# A nanobody against thiopurine S-methyltransferase

The surface this nanobody covers on thiopurine S-methyltransferase from Halochromatium salexigens consists of strands bearing mostly hydrophobic side chains, flanked by loops and a helix rich in charged residues. All structures and binding effects here are computed, and no binder was made or tested.

Target sequence: MGLYRAGKRESLPRDVRHLAKLLPDGVRSLLITLEYDQSRMKGPPFSVAEREVRTLFEPSFQVETLSVFDALAESPRFRARGLEALSERIYRLQRCARTP

Starting nanobody: EVQLLESGGGLVQPGGSLRLSCAASGRTINNYIMGWFRQAPGKGREFVATIIVRYDVTYYGDSVKGRFTISRDNSKNTAYLQMNSLRAEDTAVYYCAAEELWDDDDDGDDGKAYWGQGTQVTVSS

Co-folded model of the target and the binder:
């Protein structure tokens, strides 16, 4: 059981493959991401959109969106960097049973 | 930097209750994910519960769901773990952990996790 934050874009596909190999079938984890217009801010932290989360994880995990928060009002540092929208997303990941 | 001090552990009979506290100093907890982990002798560290403090969003390990409740009090800069219906299998050292939710200076790493020293919980007849 783990808590993961997705913030380093270049290693994310490798990290997902690594998790898929290590985690037992049915194990649940919590994933937290930010989503914003990456053309407005370079990061870090980097934007990982829900579509990207599903593309990366759904081959090996069931993905359920648990919460989506409007994080911009609570984040003056990101507002000052020029963002006009920022969401913080929380997903439950459950490792799918492996198919032979 | 945040420093964490756990308290509230002890010896309790099966079916009993304890409340653990994790007092933070150095930084306010509002921008943190806080959690509890436990380690029984000869076993790896097991996730117990977590709270995203800003949103009061909680998640529990399957073995404790329905029996344990994580909460926080921002005015005391403290997270709590209420443990009810305790069982012998809950015997462990319980560690508080904290991790900053986001740090715009880091190039995508998970940030630095801070750990308390641990508090012993023993459930025995």
């Amino acid at each position: 059981m783990g808590l993961y934050r997705a913030g380093k874009r270049e290693s994310l596909p490798r990290d997902v493959r690594h998790l898929a190999k290590l985690l037992p079938d049915g194990v649940r984890s919590l994933l937290i991401t930010l989503e914003y217009d990456q053309s407005r801010m370079k990061g870090p932290p980097f934007s990982v959109a829900e579509r990207e989360v599903r593309t990366l994880f759904e081959p090996s995990f069931q993905v359920e969106t648990l919460s989506v928060f409007d994080a911009l009002a609570e984040s003056p540092r990101f507002r000052a960097r020029g963002l006009e929208a920022l969401s913080e997303r929380i997903y439950r990941l459950q490792r799918c049973a492996r198919t032979p | 930097e945040v420093q964490l001090l756990e308290s509230g552990g002890g010896l309790v009979q099966p079916g009993g209750s304890l409340r653990l506290s994790c007092a933070a100093s150095g930084r306010t907890i509002n921008n943190y994910i806080m959690g509890w982990f436990r380690q029984a002798p000869g076993k790896g560290r097991e996730f117990v519960a977590t709270i995203i403090v800003r949103y009061d969003v909680t998640y529990y390990g399957d073995s404790v769901k329905g029996r344990f409740t994580i909460s926080r009090d921002n005015s005391k800069n403290t997270a709590y773990l209420q443990m009810n219906s305790l069982r012998a299998e809950d015997t462990a050292v319980y560690y508080c952990a904290a991790e900053e939710l986001w740090d715009d200076d880091d190039d995508g790493d998970d940030g630095k996790a801070y750990w308390g020293q641990g508090t012993q919980v023993t459930v025995s007849s």

Residues are numbered sequentially along each chain, without an antibody numbering scheme. Every swap is in the binder, and each variant is built on and compared with the best design so far.

At the start, the binder's CDR2 loop lies against target Ile32, Phe69, Glu88 and Ile90. Its CDR3 runs past target Arg5 and reaches Leu34, Pro45 and Arg77.

## L101F

L101F, in CDR3, leaves predicted binding about the same. Leu101 makes a backbone hydrogen bond to target Arg5 and rests against Ile32. The phenylalanine gives up both and lies against target Glu88, while binder Trp102 gains contact with target Phe78. Gains and losses may cancel, and leucine stays.

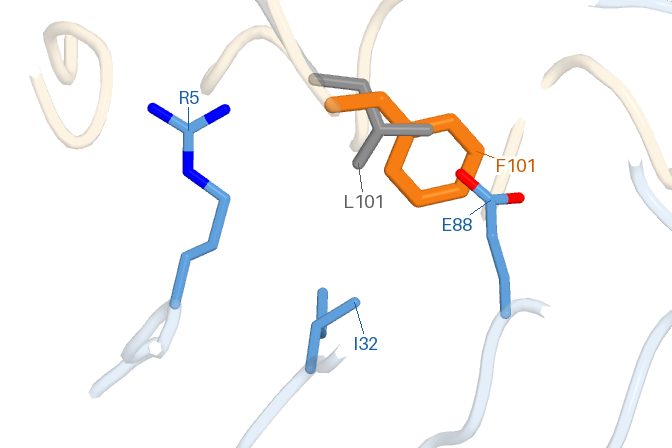
L101F with target Arg5, Ile32 and Glu88, showing the old side chain in gray, the new in orange and the target's residues in blue. Dashes in these pictures mark polar contacts in a single prediction; the text counts only contacts that most of the models share.

## N30R

N30R is expected to enhance affinity. Neither side chain at this CDR1 position holds a lasting contact with the target, and binder Trp102 even loses its hydrogen bond to target Glu88. The contacts do not explain the gain. Arg30 is carried forward.

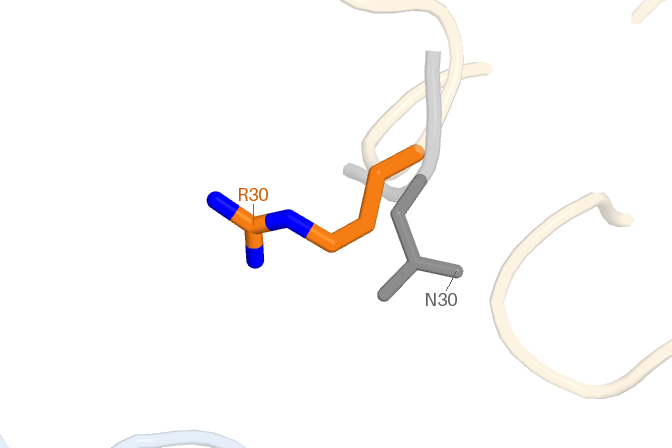
N30R, with no target residue near enough to be drawn.

## I33T + W102F

With I33T + W102F, no change in affinity is expected. In CDR1, Thr33 keeps isoleucine's contact with target Leu3 but loses Ile32. In CDR3, Phe102 meets target Leu34 and Pro45, as tryptophan does, and adds Arg5, Ile32 and Thr33. A smaller aromatic ring seems tolerable in this pairing, but neither swap is kept.

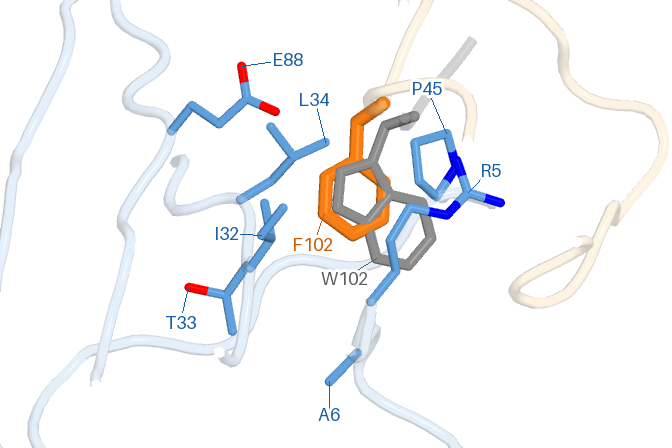
W102F with target Arg5, Ile32, Thr33, Leu34 and Pro45.

## I33H + W102A

Predicted binding is weaker with I33H + W102A. The variant cannot be placed reliably on the target, so its contacts are unknown. Alanine removes the ring that covers target Leu34 and Pro45, and histidine brings polarity to a spot beside target Leu3 and Ile32. Either could be responsible, and both are dropped.

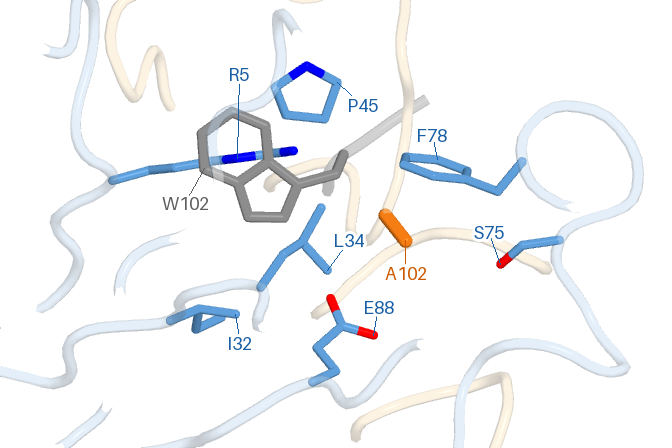
W102A with target Ile32, Leu34, Pro45 and Phe78.

## W102Y + D110P

The predicted effect of W102Y + D110P is neutral. Tyr102 retains target Leu34 and Pro45, adds Arg5, Ile32 and Thr33, and hydrogen-bonds to the backbone of Ala6 and Ile32. Also in CDR3, Asp110 has a backbone hydrogen bond to target Arg5, which proline only grazes. The swaps may offset each other, and neither is adopted.

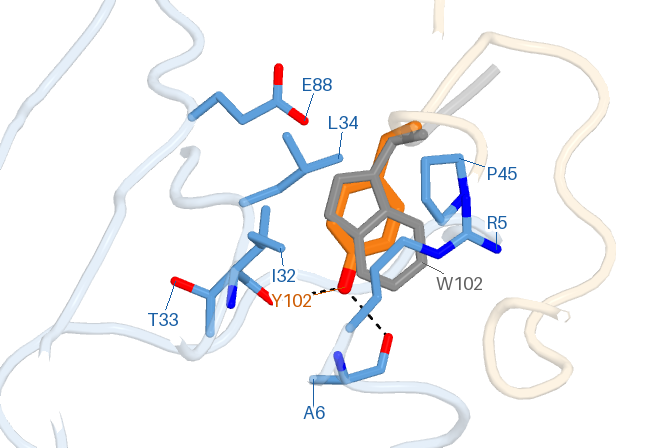
W102Y with target Ala6, Ile32, Leu34 and Pro45.

## V57I + D104I

V57I + D104I is expected to help. In CDR2, position 57 moves from target Phe69 to Leu30. In CDR3, Ile104 gives up aspartate's salt bridge with target Arg77, but keeps contact with Arg77 and Phe78 and adds Arg81. Arginine's hydrocarbon stem can partner a nonpolar group, which may suit isoleucine to this helix. The binder also shifts on the target, so neither swap can take sole credit. Both are carried forward.

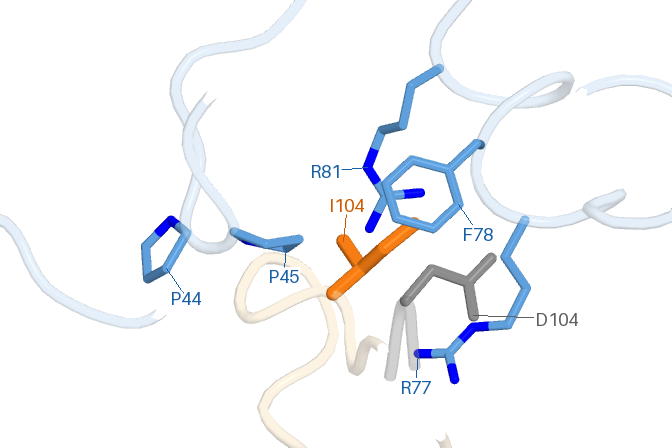
D104I with target Arg77, Phe78 and Arg81.

## L101G + D106G

L101G + D106G is expected to reduce affinity sharply. Gly101 loses leucine's backbone hydrogen bond to target Arg5, and Gly106 loses aspartate's salt bridge with target Arg81. The binder shifts again. The glycines may also loosen CDR3, making it costlier to order on binding. Their effects cannot be separated, and both are discarded.

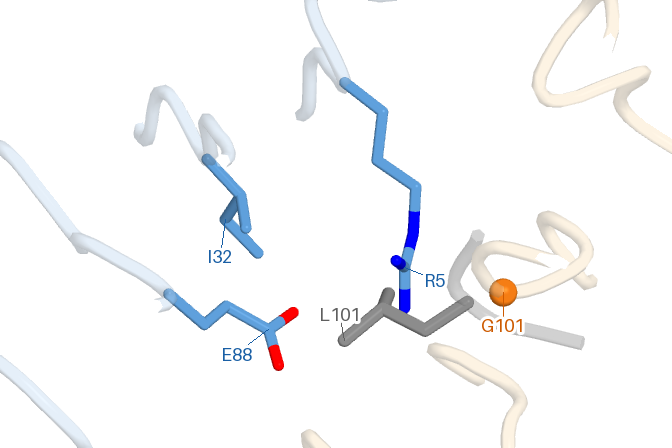
L101G with target Arg5, Ile32 and Glu88.

## I104L

I104L makes predicted binding much weaker. Leucine still meets target Arg77 and Phe78, adds Pro45, and trades close packing with Arg81 for a backbone hydrogen bond. The contacts hardly account for so large a loss. Since the side chains are isomers, shape is the likely cause: isoleucine branches nearer the backbone and may fit or brace the loop better. Ile104 stays.

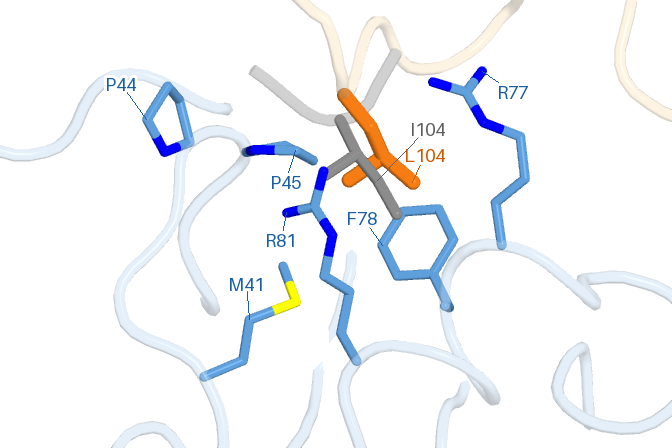
I104L with target Pro45, Arg77, Phe78 and Arg81.

## W102D

The predicted effect of W102D is strongly negative. In the best design so far, Trp102 spreads across target Arg5, Ala6, Lys8, Ile32, Thr33, Leu34, Pro45 and Phe78, and hydrogen-bonds to Glu88. With aspartate, no dependable binding geometry emerges. A small anion is probably a poor match for a largely nonpolar pocket edged by a glutamate. Tryptophan remains.

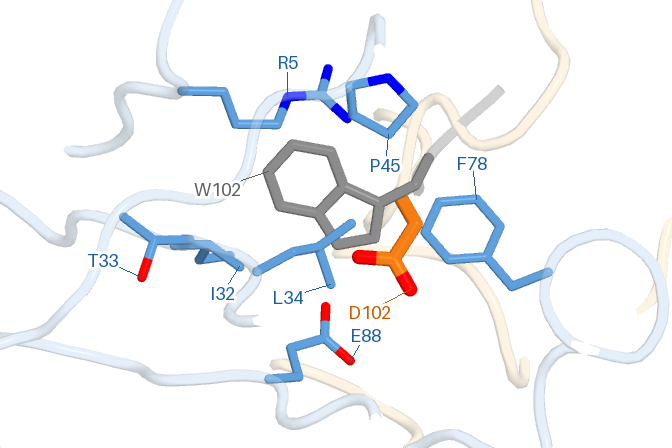
W102D with target Ile32, Leu34, Pro45, Phe78 and Glu88.

## N31G + D103V

Predicted binding is stronger with N31G + D103V. In CDR1, Gly31 loses asparagine's hydrogen bond to the backbone of target Glu74. In CDR3, Val103 only skims target Pro44 and Pro45, as aspartate does, and no longer brushes Arg77. No new contact explains the result, though a change in loop shape or less charge in the acidic CDR3 might. Both swaps are carried forward.

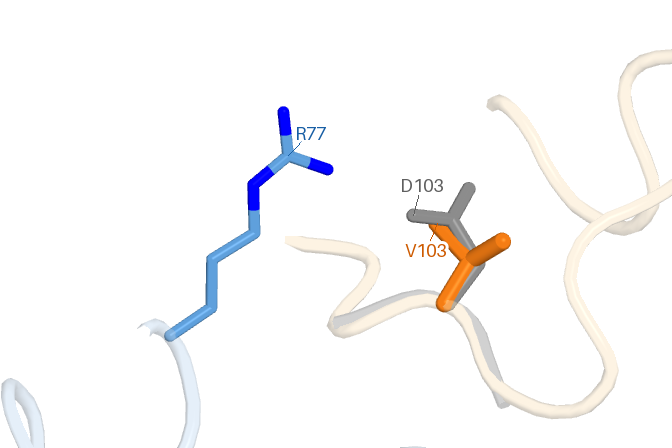
D103V with target Arg77.

## L101T

L101T is expected to hurt considerably. Threonine preserves the backbone hydrogen bond to target Arg5 and even touches Ile32. Elsewhere, binder Glu100 loses a salt bridge with target Arg77, and binder Ile57 leaves target Leu30. Given the earlier tolerance of phenylalanine, position 101 may need hydrophobic bulk to support the loop. Leucine is retained.

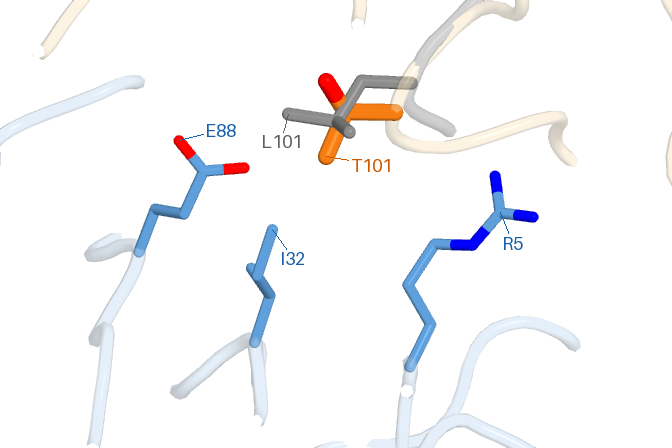
L101T with target Arg5, Ile32 and Glu88.

## E99D

For E99D, the predicted effect is negative. Both acids at this CDR3 position form a salt bridge with target Arg5. Aspartate is shorter by a methylene group, but no change in contacts accounts for the loss. Glu99 stays.

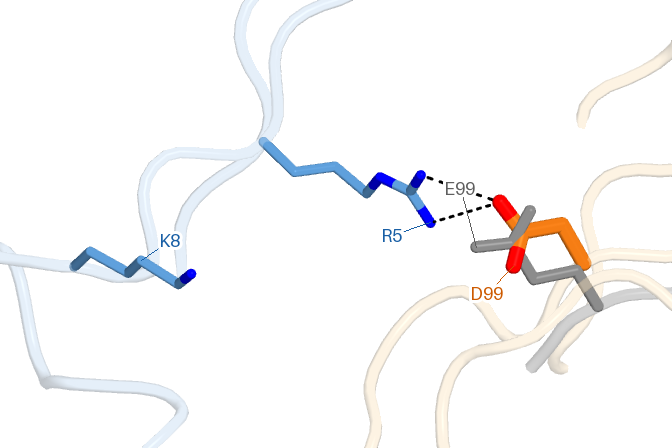
E99D with target Arg5 and Lys8.

## Y55H

Y55H is expected to enhance affinity. Like tyrosine, the histidine in CDR2 lies against target Phe69, Glu88 and Ile90 and hydrogen-bonds to Glu88. It also contacts and hydrogen-bonds to target Ser67. The compact ring, with a nitrogen on either side, plausibly suits the gap between these polar partners. Nearby, binder Ile52 regains target Ile90, and binder Ile57 moves from target Leu30 to Leu66. His55 joins the best design so far.

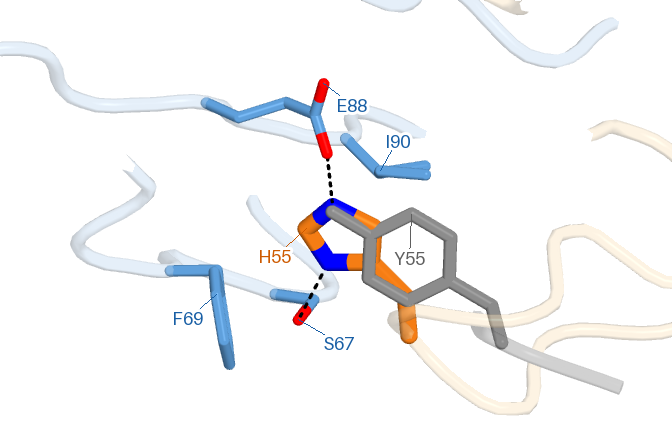
Y55H with target Ser67, Phe69, Glu88 and Ile90.

## E99D + A113N

Predicted binding holds about level with E99D + A113N. Asp99 preserves the salt bridge with target Arg5, while position 113, late in CDR3, makes no persistent target contact as either alanine or asparagine. Neither swap is kept.

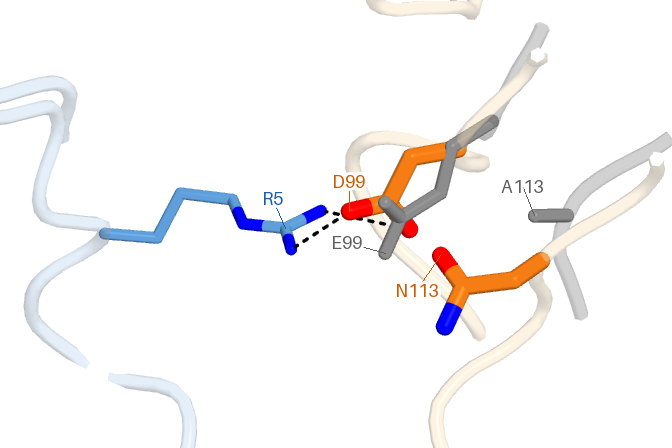
E99D + A113N with target Arg5.

## D105S

D105S is expected neither to help nor to hurt. Serine keeps this CDR3 position's backbone hydrogen bond with target Pro44 but loses the salt bridge with Arg81, while binder Ile104 gains contact with target Met41. The salt bridge seems dispensable, perhaps because water competes for the charges. Asp105 remains.

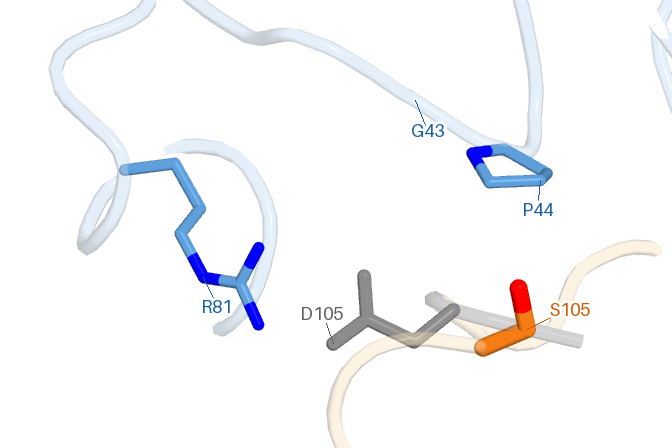
D105S with target Gly43, Pro44 and Arg81.

## E99D with His55 in place

Alone on the design carrying His55, E99D has essentially no predicted effect. The salt bridge with target Arg5 persists, and binder Trp102 picks up target Lys8. The earlier penalty therefore appears to depend on context, or to be less certain than it looked. Glu99 is retained.

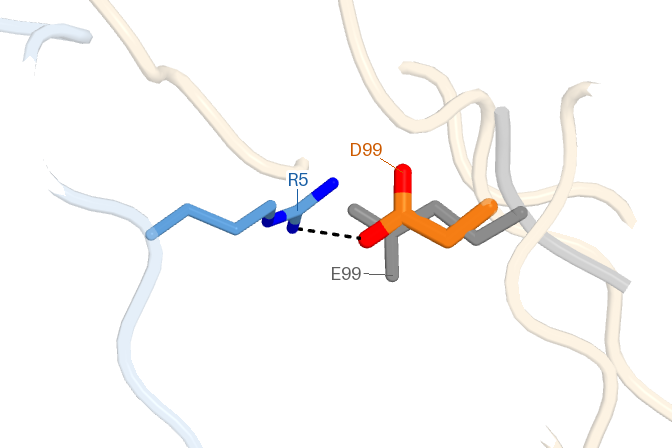
E99D with target Arg5.

## R54F

With R54F, predicted binding is far weaker. Arg54 in CDR2 rests against target Phe69 and forms salt bridges with Glu74 and Glu88. Phenylalanine keeps only the Phe69 contact, and neighboring binder His55 loses its hold on target Ser67. The arginine probably both balances the acids and steadies CDR2, and it stays.

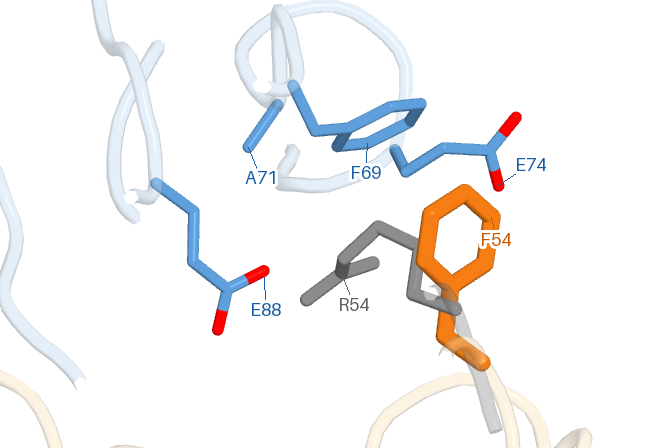
R54F with target Phe69, Glu74 and Glu88.

## The final design

The best design overall carries N30R + N31G + Y55H + V57I + D103V + D104I. Its predicted binding is much stronger than that of the starting nanobody, and its interface is modelled with confidence. Binder Arg30 now forms a salt bridge with target Glu74, a contact absent when the swap was introduced.

Final nanobody: EVQLLESGGGLVQPGGSLRLSCAASGRTIRGYIMGWFRQAPGKGREFVATIIVRHDITYYGDSVKGRFTISRDNSKNTAYLQMNSLRAEDTAVYYCAAEELWVIDDDGDDGKAYWGQGTQVTVSS

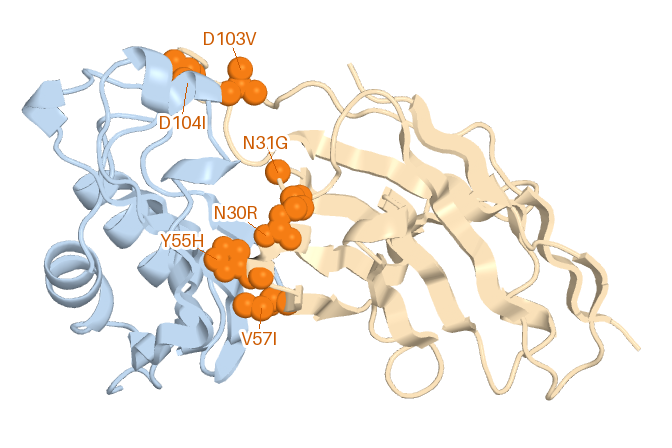
The whole final complex, with the target in pale blue, the binder in pale orange and side chains that differ from the start as orange spheres.

## What this target wants from a binder

The predictions favor a large aromatic side chain at binder position 102, covering target Ile32, Leu34, Pro45 and Phe78. Tryptophan fills this role, and phenylalanine and tyrosine are tolerated in the pairings tried. Position 101 appears to need a bulky hydrophobic residue, while isoleucine is preferred at 104 against target Arg77, Phe78 and Arg81.

In CDR2, the predictions favor arginine at 54 for target Glu74 and Glu88, and histidine at 55 between target Ser67 and Glu88. Binder Ile52, Ile57 and Tyr59 cover the adjoining nonpolar strands. In CDR1, arginine is favored at 30. An acid at 99 pairs with target Arg5, with glutamate the safer choice, whereas the charge at 105 seems optional.

The swaps to avoid are aspartate at 102, threonine at 101, leucine at 104 and phenylalanine at 54, along with the combinations I33H + W102A and L101G + D106G. Across this surface, the predictions favor side chains whose shape and charge match their immediate surroundings, and even an isomer can be a poor substitute.